The target was an HNH nuclease domain-containing protein, possibly just one domain of it. Its site spanned helices, short strands and loops, with exposed aromatic and aliphatic side chains among charged ones.

Target sequence: MKYTRRDEILSRIEPRCLVEYRGFILDGKPSPCHIWTGSDSGTGRGGGYGRMSLNGHTVAVHLVVFTHYYGYIPGNKQVDHLCNQRACCNPAHLELVSHKENQKRRDKRRN

The starting antibody Fv: VH: QVQLLQSGAELVRPGSSVKISCKASGYTSTKDLDHWVKQRPGQGLEWIGQIYPERGIVHYNGNFRDKATLTADKSSSTAYMHLSSLTSEDSAVYFCARSTLAHGGFLYWGQGTLVTVSA VL: DIQMTQSPASLSVSVGETVTITCRASENINKALIWYQQKQGKSPQLLVYAADYLEDGVPSRFSGSGSGTQYSLKINSLQSEDFGSYYCQHSLLFRSTFGAGTKLEIK

The two are predicted to dock like this:
């Protein structure tokens, strides 16, 4: 029985997450965010995403968790937060969207 | 609706191993997680570990890391738990259970598999 | 790791009484708490998740409450079918922890 490299990386993420109900409903039931409490990408526009060091590179925590559960992200797709919580890394709150669809969602949120 | 059906009771000798199966029927999702839980007679529930069957990703309770091995066969919707180097302390009912990444609660449970380790 | 302390360990009560079972977490778990019922010889059944959200089909005499580190399961007007063991649980993304359980016995 062996750890994979990805399993070791996720064991670094879990202790730095807080489970928190922030009002998000999924499939008709409350679904908790898993909020990253480590470093983030700042407070300005486009900020608030969790960040961690992986192989000497800074990476987005939610993308690490996403690829762990769902695999690689196709080049024509982006990952969006269904819960609108940028620090959330619950894979159930993450989905692939087209770049066009993601832009529509960002524009709707601003308005 | 999901039903979880476990393999039958096992009577085994110390030092041997056993493999318990848990077959899911009904609706499945790429968000499903399977769990294994130990319950000794008259005792509480002890979480052994979980497997994400879509990609075979496993996480263990540290107390079971050298005892249990979890696998899944996605094509047959069956999860497996292998217990090795059995002792009398491994005599228990073992449950499989299913949750989702969305909610965390174990909504569906198998009927349990009794493992008796006897000399 | 988060520890879940359940009390009481056992409780003798009569049909018709109101019962409260408690679960204390070693740190704030933000209502990420689940309750299960296990009748003798049976598999556990989910009663409540998110501390206070009653699962579909669970009788309304069951209710959950709490926040922070203190949580409770309340059973109003106990019925004969409610006897058994009750467990609280906290789940993380990669781990689950059960409380030690509360055995509810007929008086």
């Amino acid at each position: 029985m062996k750890y994979t490299r990805r399993d070791e990386i996720l064991s670094r993420i879990e202790p730095r997450c807080l489970v928190e109900y922030r009002g998000f409903i999924l499939d008709g039931k409350p679904s908790p965010c898993h909020i990253w409490t480590g470093s983030d990408s700042g407070t300005g526009r486009g900020g608030g995403y969790g960040r961690m060091s992986l192989n000497g590179h800074t990476v987005a925590v939610h993308l690490v968790v996403f690829t762990h559960y769902y695999g690689y992200i196709p080049g024509n797709k982006q990952v969006d937060h269904l819960c609108n919580q940028r620090a959330c890394c619950n894979p159930a709150h993450l989905e692939l969207v087209s770049h066009k669809e993601n832009q529509k969602r960002r524009d709707k949120r601003r308005n | 609706q999901v039903q979880l059906l476990q393999s039958g009771a096992e009577l085994v000798r110390p030092g041997s191993s056993v493999k318990i199966s848990c077959k899911a029927s009904g609706y499945t999702s790429t968000k499903d997680l399977d769990h294994w839980v130990k319950q000794r007679p008259g005792q509480g529930l002890e979480w052994i570990g979980q497997i994400y069957p879509e990609r075979g990703i496993v996480h263990y309770n540290g107390n079971f890391r050298d005892k249990a091995t979890l696998t899944a066969d996605k094509s047959s919707s069956t999860a497996y738990m292998h217990l090795s180097s059995l002792t009398s302390e491994d005599s228990a009912v073992y449950f499989c259970a299913r949750s989702t990444l969305a909610h965390g609660g174990f909504l569906y449970w198998g009927q349990g598999t009794l493992v008796t380790v006897s000399a | 790791d988060i520890q879940m302390t359940q009390s009481p360990a056992s409780l003798s009560v009569s049909v018709g009484e109101t019962v409260t079972i408690t679960c204390r977490a070693s740190e704030n778990i933000n209502k990420a708490l689940i309750w299960y019922q296990q009748k003798q010889g049976k598999s556990p059944q989910l009663l409540v998740y998110a501390a206070d959200y009653l699962e579909d089909g669970v009788p309304s005499r069951f209710s959950g409450s709490g926040s922070g580190t203190q949580y409770s399961l309340k059973i109003n007007s106990l019925q004969s079918e409610d006897f058994g063991s009750y467990y609280c649980q906290h789940s993380l993304l990669f781990r689950s922890t059960f409380g030690a359980g509360t055995k509810l016995e007929i008086k």

All structures and effects on binding came from computational prediction, and none was measured. Numbering is sequential along each chain. HC and LC mark the antibody's heavy and light chains, and unprefixed residues are the target's.

The first trial changed HC Lys31 to Gly and HC Leu101 to Phe. The lysine had grazed Leu26 and Ala92, while the leucine lay against Tyr69 and Pro91. Per the model, binding moved neither up nor down. The glycine made no steady contact. The phenylalanine added Tyr70, Ala92 and a backbone hydrogen bond to Asn90, suggesting room for a ring, but the starting design remained the parent.

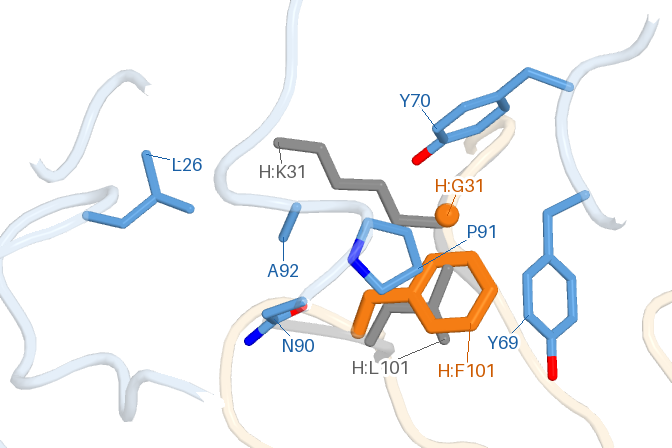
HC Leu101 to Phe and HC Lys31 to Gly near Leu26, Tyr69 and Pro91, with old side chains gray, new ones orange and target residues blue. Dashes in these pictures mark polar contacts in a single prediction; the discussion ignores those that don't recur across predictions.

Trial 2 paired HC Lys31 to Arg with LC Ala50 to Leu, where the alanine had touched Tyr21. The variant's predicted affinity was maintained. The arginine met Leu26 and formed a salt bridge with Asp27, and the leucine also reached Pro30 and Pro32. Losses elsewhere, including the LC Arg95 salt bridge to Glu14, may have offset these.

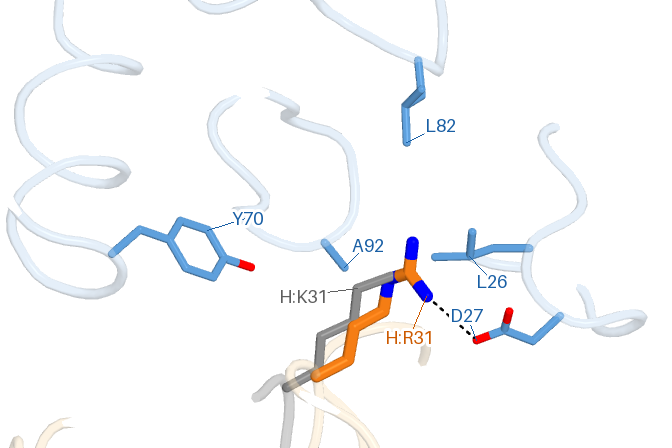
HC Lys31 to Arg beside Leu26 and Asp27.

Trial 3 changed HC Tyr52 to Arg and HC Ala102 to Glu. The tyrosine had rested on Tyr69, and the alanine on Leu26, with its backbone hydrogen-bonded to Ser31. Predicted affinity was sharply reduced. Those contacts survived, but the glutamate sat close to Asp27. Charge repulsion, loss of the aromatic ring, or both could have been responsible.

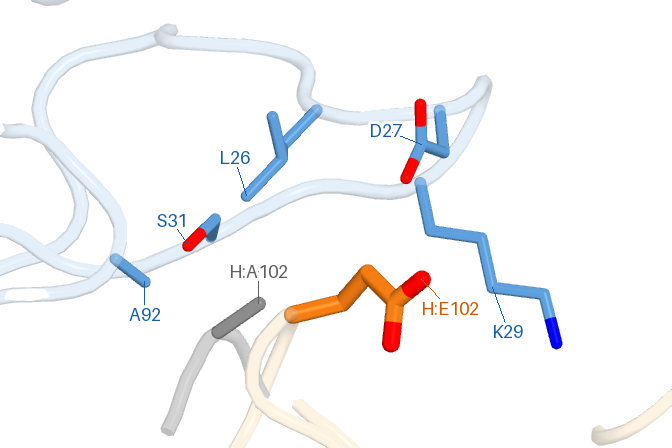
HC Ala102 to Glu near Leu26, Asp27 and Ser31.

Next came HC Arg55 to Asn and LC Leu93 to Asn. The arginine had lain along Tyr69 and Tyr70 and bonded to the His68 backbone, close to the like-charged Arg6. The leucine had touched His34 and Pro91. Modelled binding held level. HC Asn55 hydrogen-bonded to the His68 and Tyr69 backbone, and LC Asn93 to Glu14 and His34, so polar contacts apparently stood in for packing.

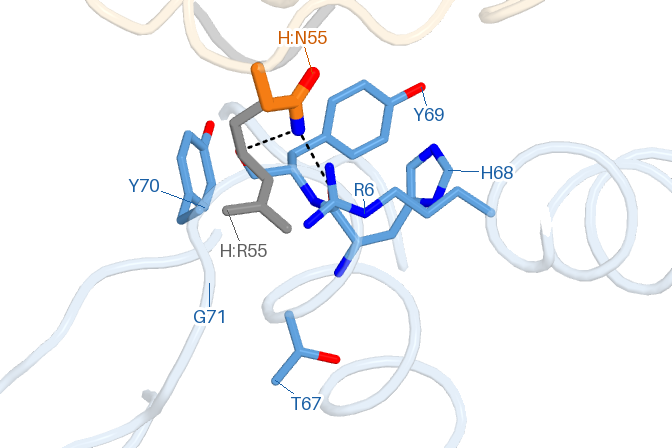
HC Arg55 to Asn near Arg6, His68, Tyr69 and Tyr70.

Trial 5 combined HC Leu107 to Glu, at a position that had brushed Lys29, with LC Leu93 to Gly. The variant kept the parent's predicted affinity. The glutamate formed a salt bridge with Lys29, while the glycine only skimmed Glu14 and His34, and neighbouring LC contacts with Glu14 disappeared. Gain and loss may have cancelled.

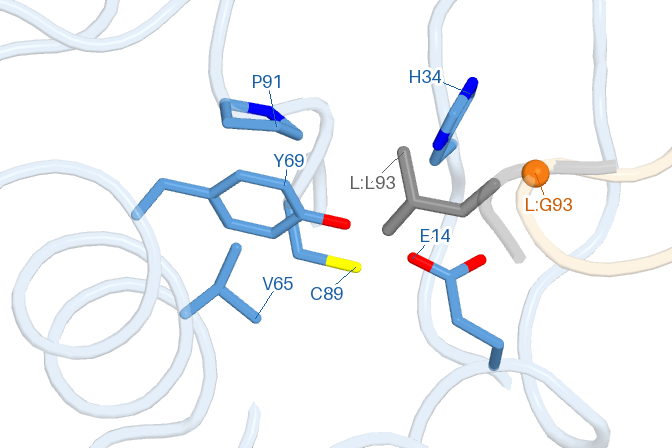
LC Leu93 to Gly near Glu14, His34 and Pro91.

Trial 6 changed HC Arg55 to Trp and LC Tyr49 to Leu, removing a ring from against Lys29 and Pro30. Computed affinity was unchanged. The tryptophan leaned on Tyr70 and bonded to the Tyr69 backbone. The leucine hardly reached Lys29, but LC Ala50 picked up Pro30, perhaps compensating.

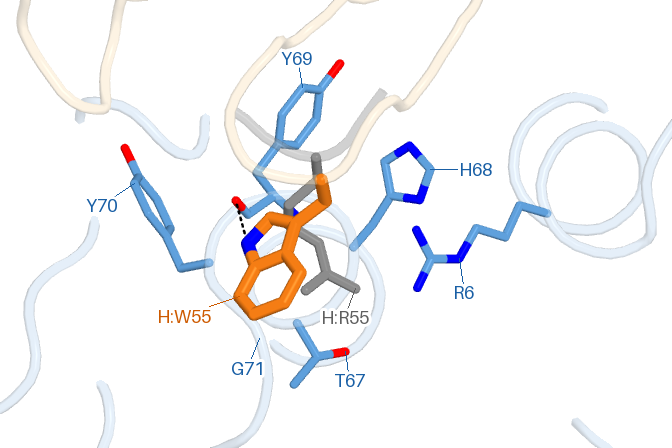
HC Arg55 to Trp beside Tyr69 and Tyr70.

In trial 7 the replacements were HC Val58 to Ile and LC Tyr53 to Lys. The valine had grazed Asp7, and the tyrosine had covered Pro30 and bonded to the Gly28 backbone. The model put binding level with the parent. The isoleucine stayed marginal and the lysine merely brushed Pro30, suggesting that the tyrosine's contacts were dispensable.

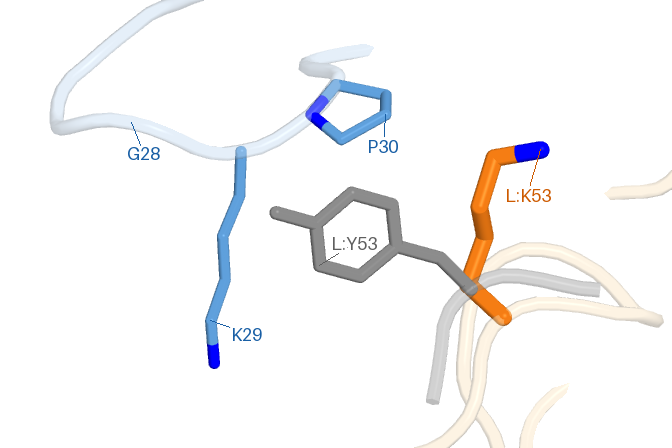
LC Tyr53 to Lys near Gly28 and Pro30.

Trial 8 tried LC Tyr49 to Trp, again beside Lys29 and Pro30, with LC Ser91 to Lys, where there had been no steady contact. Predicted affinity was maintained. The tryptophan kept only Lys29 and the lysine scarcely met Val19, so the extra bulk seemed to find little new surface.

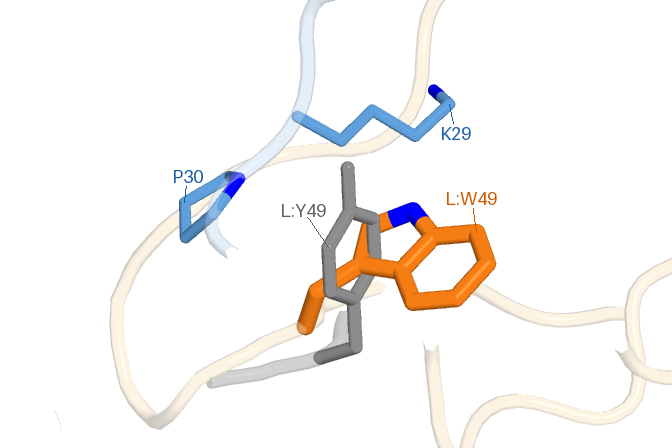
LC Tyr49 to Trp beside Lys29 and Pro30.

Trial 9 repeated HC Lys31 to Arg, now with LC Leu92 to Ile; the leucine had touched Glu14. Modelled affinity was unchanged. The Asp27 salt bridge reappeared and the isoleucine added Val19. That bridge was perhaps too exposed to water to count for much.

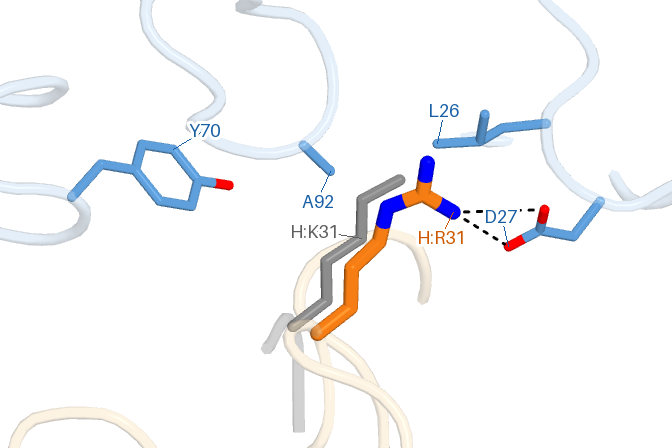
HC Lys31 to Arg near Leu26, Asp27 and Ala92.

Trial 10 changed HC Arg55 to Val, beside Tyr69 and Tyr70, and HC His59 to Asn, where the histidine had touched Asp7. Per the model, binding moved downward. The valine only skimmed the tyrosines, the asparagine bonded to Arg6, and the Fv shifted, losing LC contacts with Val19, Gly28 and Lys29. Valine may have been too short and nonpolar to engage this spot, though its effect was not isolated.

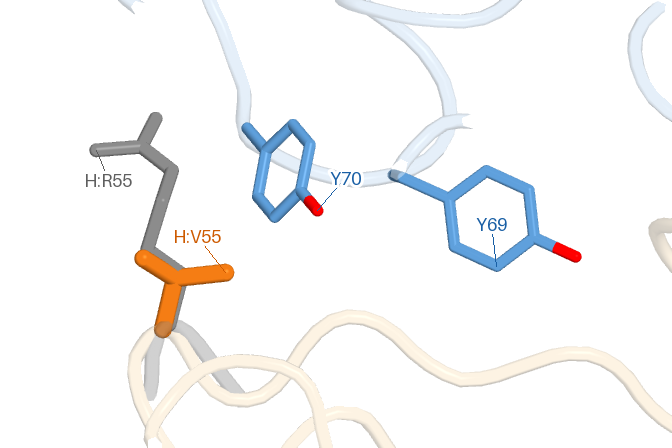
HC Arg55 to Val near Tyr69 and Tyr70, with the old binder laid onto the new pose.

Trial 11 made HC Tyr52 to Phe and LC Leu93 to Phe, at the contacts with Tyr69 and with His34 and Pro91, respectively. The variant's computed affinity held steady. HC Phe52 still lay on Tyr69, implying that the hydroxyl was unnecessary, and LC Phe93 kept His34 but not Pro91.

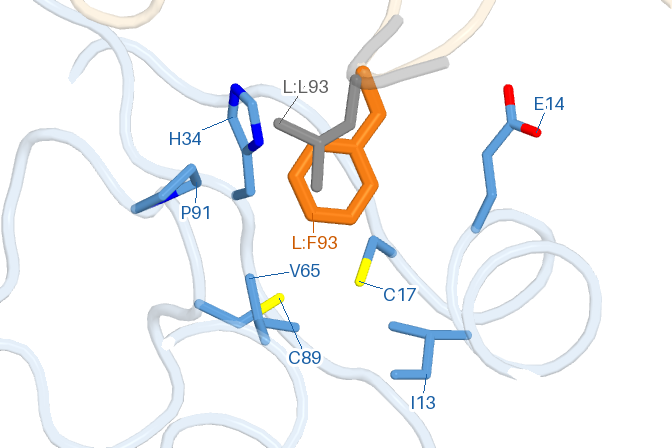
LC Leu93 to Phe near His34 and Pro91.

Trial 12 brought HC His103 to Arg and LC Ala32 to Glu, at positions that had touched Lys29 and Val19, respectively. Predicted affinity was greatly reduced. The arginine put its positive charge beside Lys29, the glutamate lay on Val19 and bonded to His34, and the pose moved. Repulsion and the cost of placing a carboxylate against a nonpolar surface were both plausible causes.

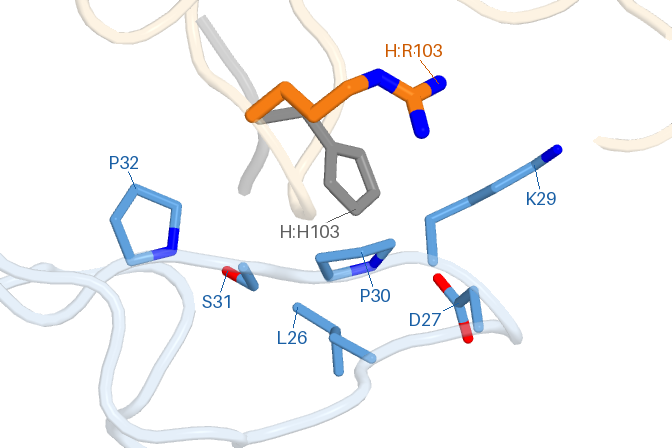
HC His103 to Arg near Leu26, Lys29 and Ser31.

Trial 13 changed HC Arg55 to His and HC His59 to Phe, revisiting the contacts with the tyrosine pair and Asp7. Modelled binding neither rose nor fell. The histidine met Tyr70, and the phenylalanine Arg6 and Leu10. The Fv shifted and shed the same LC contacts as in trial 10, so those losses alone probably did not explain that earlier decline.

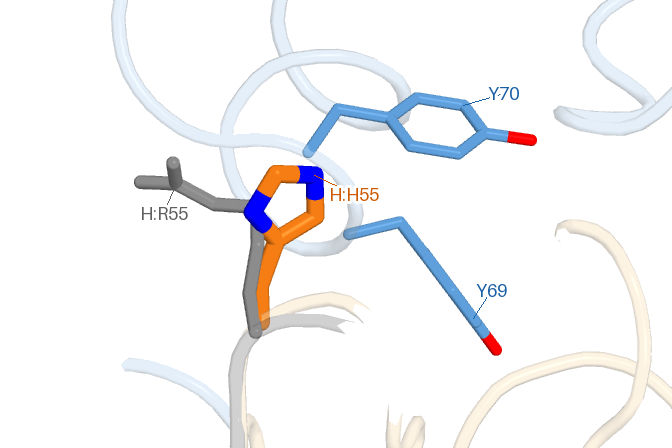
HC Arg55 to His near Tyr69 and Tyr70, with the old binder laid onto the new pose.

Trial 14 introduced HC Lys31 to Phe and LC Leu92 to Phe, replacing a faint contact with Leu26 and Ala92 and a firmer one with Glu14. Predicted affinity was maintained. The HC ring reached Tyr70, Pro91 and Ala92, and the LC ring Glu14, Cys17 and Val19. The contacts did not explain why this wider coverage brought no gain.

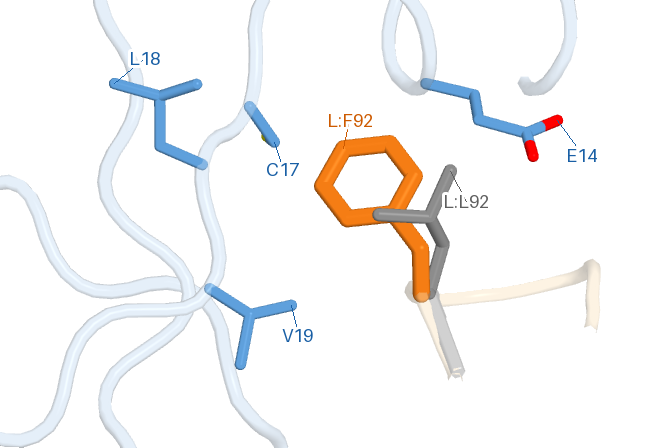
LC Leu92 to Phe near Glu14, Cys17 and Val19.

Trial 15 paired HC Tyr52 to Trp, against Tyr69, with LC Lys31 to Val, where the lysine had grazed Tyr21. Computed affinity was much reduced. The tryptophan spread onto Tyr70 and the valine settled on Tyr21, but HC Arg55 lost its His68 bond and HC Leu101 lost Pro91. The larger ring may have displaced its neighbours, although the valine could not be excluded.

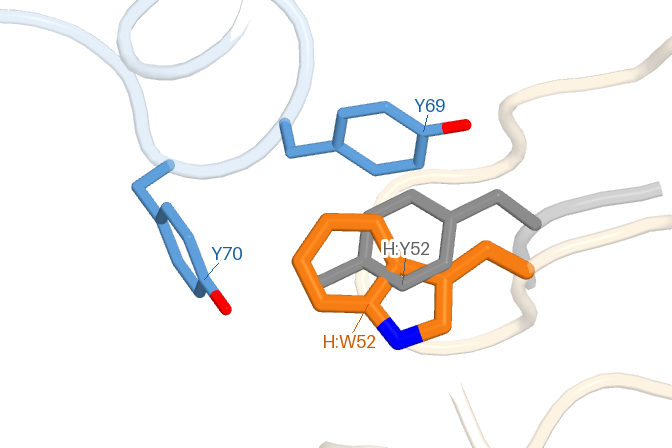
HC Tyr52 to Trp beside Tyr69 and Tyr70.

Trial 16 changed LC Leu92 to Asp and LC Phe94 to Tyr. Both old residues had touched Glu14, and the phenylalanine also Leu10 and Tyr69. Per the model, binding moved upward, and this variant became the parent. The aspartate just brushed Val19 and the tyrosine kept only Glu14. HC His59 gained a hydrogen bond to Glu14 as LC Arg95 lost its salt bridge there, and HC His103 reached Ser31. A better polar arrangement around Glu14 was possible, but the contacts gave no clear explanation.

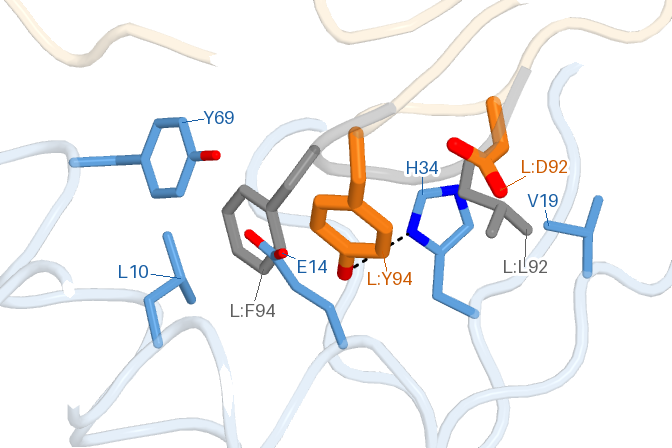
LC Phe94 to Tyr and LC Leu92 to Asp near Glu14, Val19 and His34.

Trial 17 added HC Gly105 to Glu and LC Ala32 to Leu. In the new parent, the glycine had no steady contact and the alanine only grazed Val19 and Tyr21. The variant's predicted affinity increased, and both replacements were kept. The glutamate formed a salt bridge with Lys29, while the leucine nestled against Val19, Tyr21 and Pro32. Nonpolar filling would fit the poor result with glutamate at LC 32, and the salt bridge may also have helped, but neither replacement was tested alone.

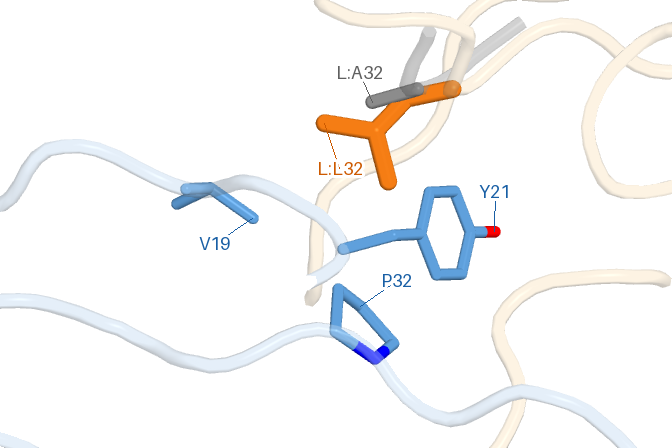
LC Ala32 to Leu against Val19, Tyr21 and Pro32.

This was the best design overall, with a confidently modelled interface and better predicted binding than the start. It carried HC Gly105 to Glu, LC Ala32 to Leu, LC Leu92 to Asp and LC Phe94 to Tyr.

Final sequence: VH: QVQLLQSGAELVRPGSSVKISCKASGYTSTKDLDHWVKQRPGQGLEWIGQIYPERGIVHYNGNFRDKATLTADKSSSTAYMHLSSLTSEDSAVYFCARSTLAHGEFLYWGQGTLVTVSA VL: DIQMTQSPASLSVSVGETVTITCRASENINKLLIWYQQKQGKSPQLLVYAADYLEDGVPSRFSGSGSGTQYSLKINSLQSEDFGSYYCQHSDLYRSTFGAGTKLEIK

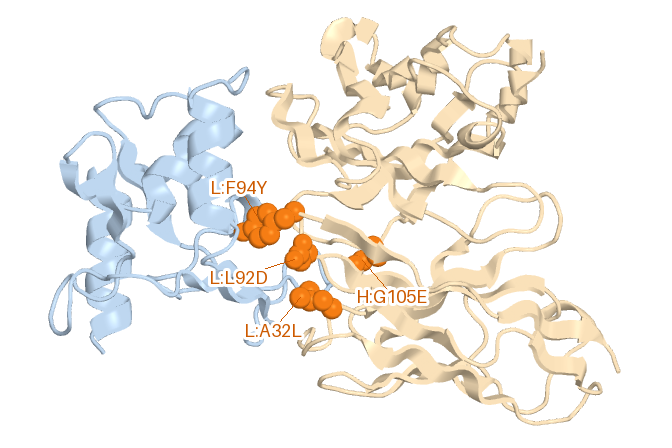
The whole final complex, with the target pale blue, the binder pale orange and side chains that differ from the start as orange spheres.

For this target, the predictions favored covering the nonpolar patches and matching the charges beside them. Tyr69, Tyr70 and Pro91 were held by a tyrosine or phenylalanine at HC 52 and hydrophobic residues at HC 57 and HC 101, while Val19, Tyr21 and Pro32 suited leucine at LC 32. The Leu26 to Ser31 loop took a small residue at HC 102 and histidine at HC 103, with acids at HC 105 and LC 55 facing Lys29. Around Glu14 and His34, the favored design had hydrogen-bonding rings at HC 59 and LC 94, with aspartate nearby at LC 92. HC 31, LC 49 and LC 93 were permissive, and extra contacts alone often brought nothing.

The predictions argued against an acid beside Asp27, arginine at HC 103 beside Lys29, glutamate at LC 32, arginine or tryptophan at HC 52, and valine at HC 55. Each warning came from a paired replacement, so each remained an inference.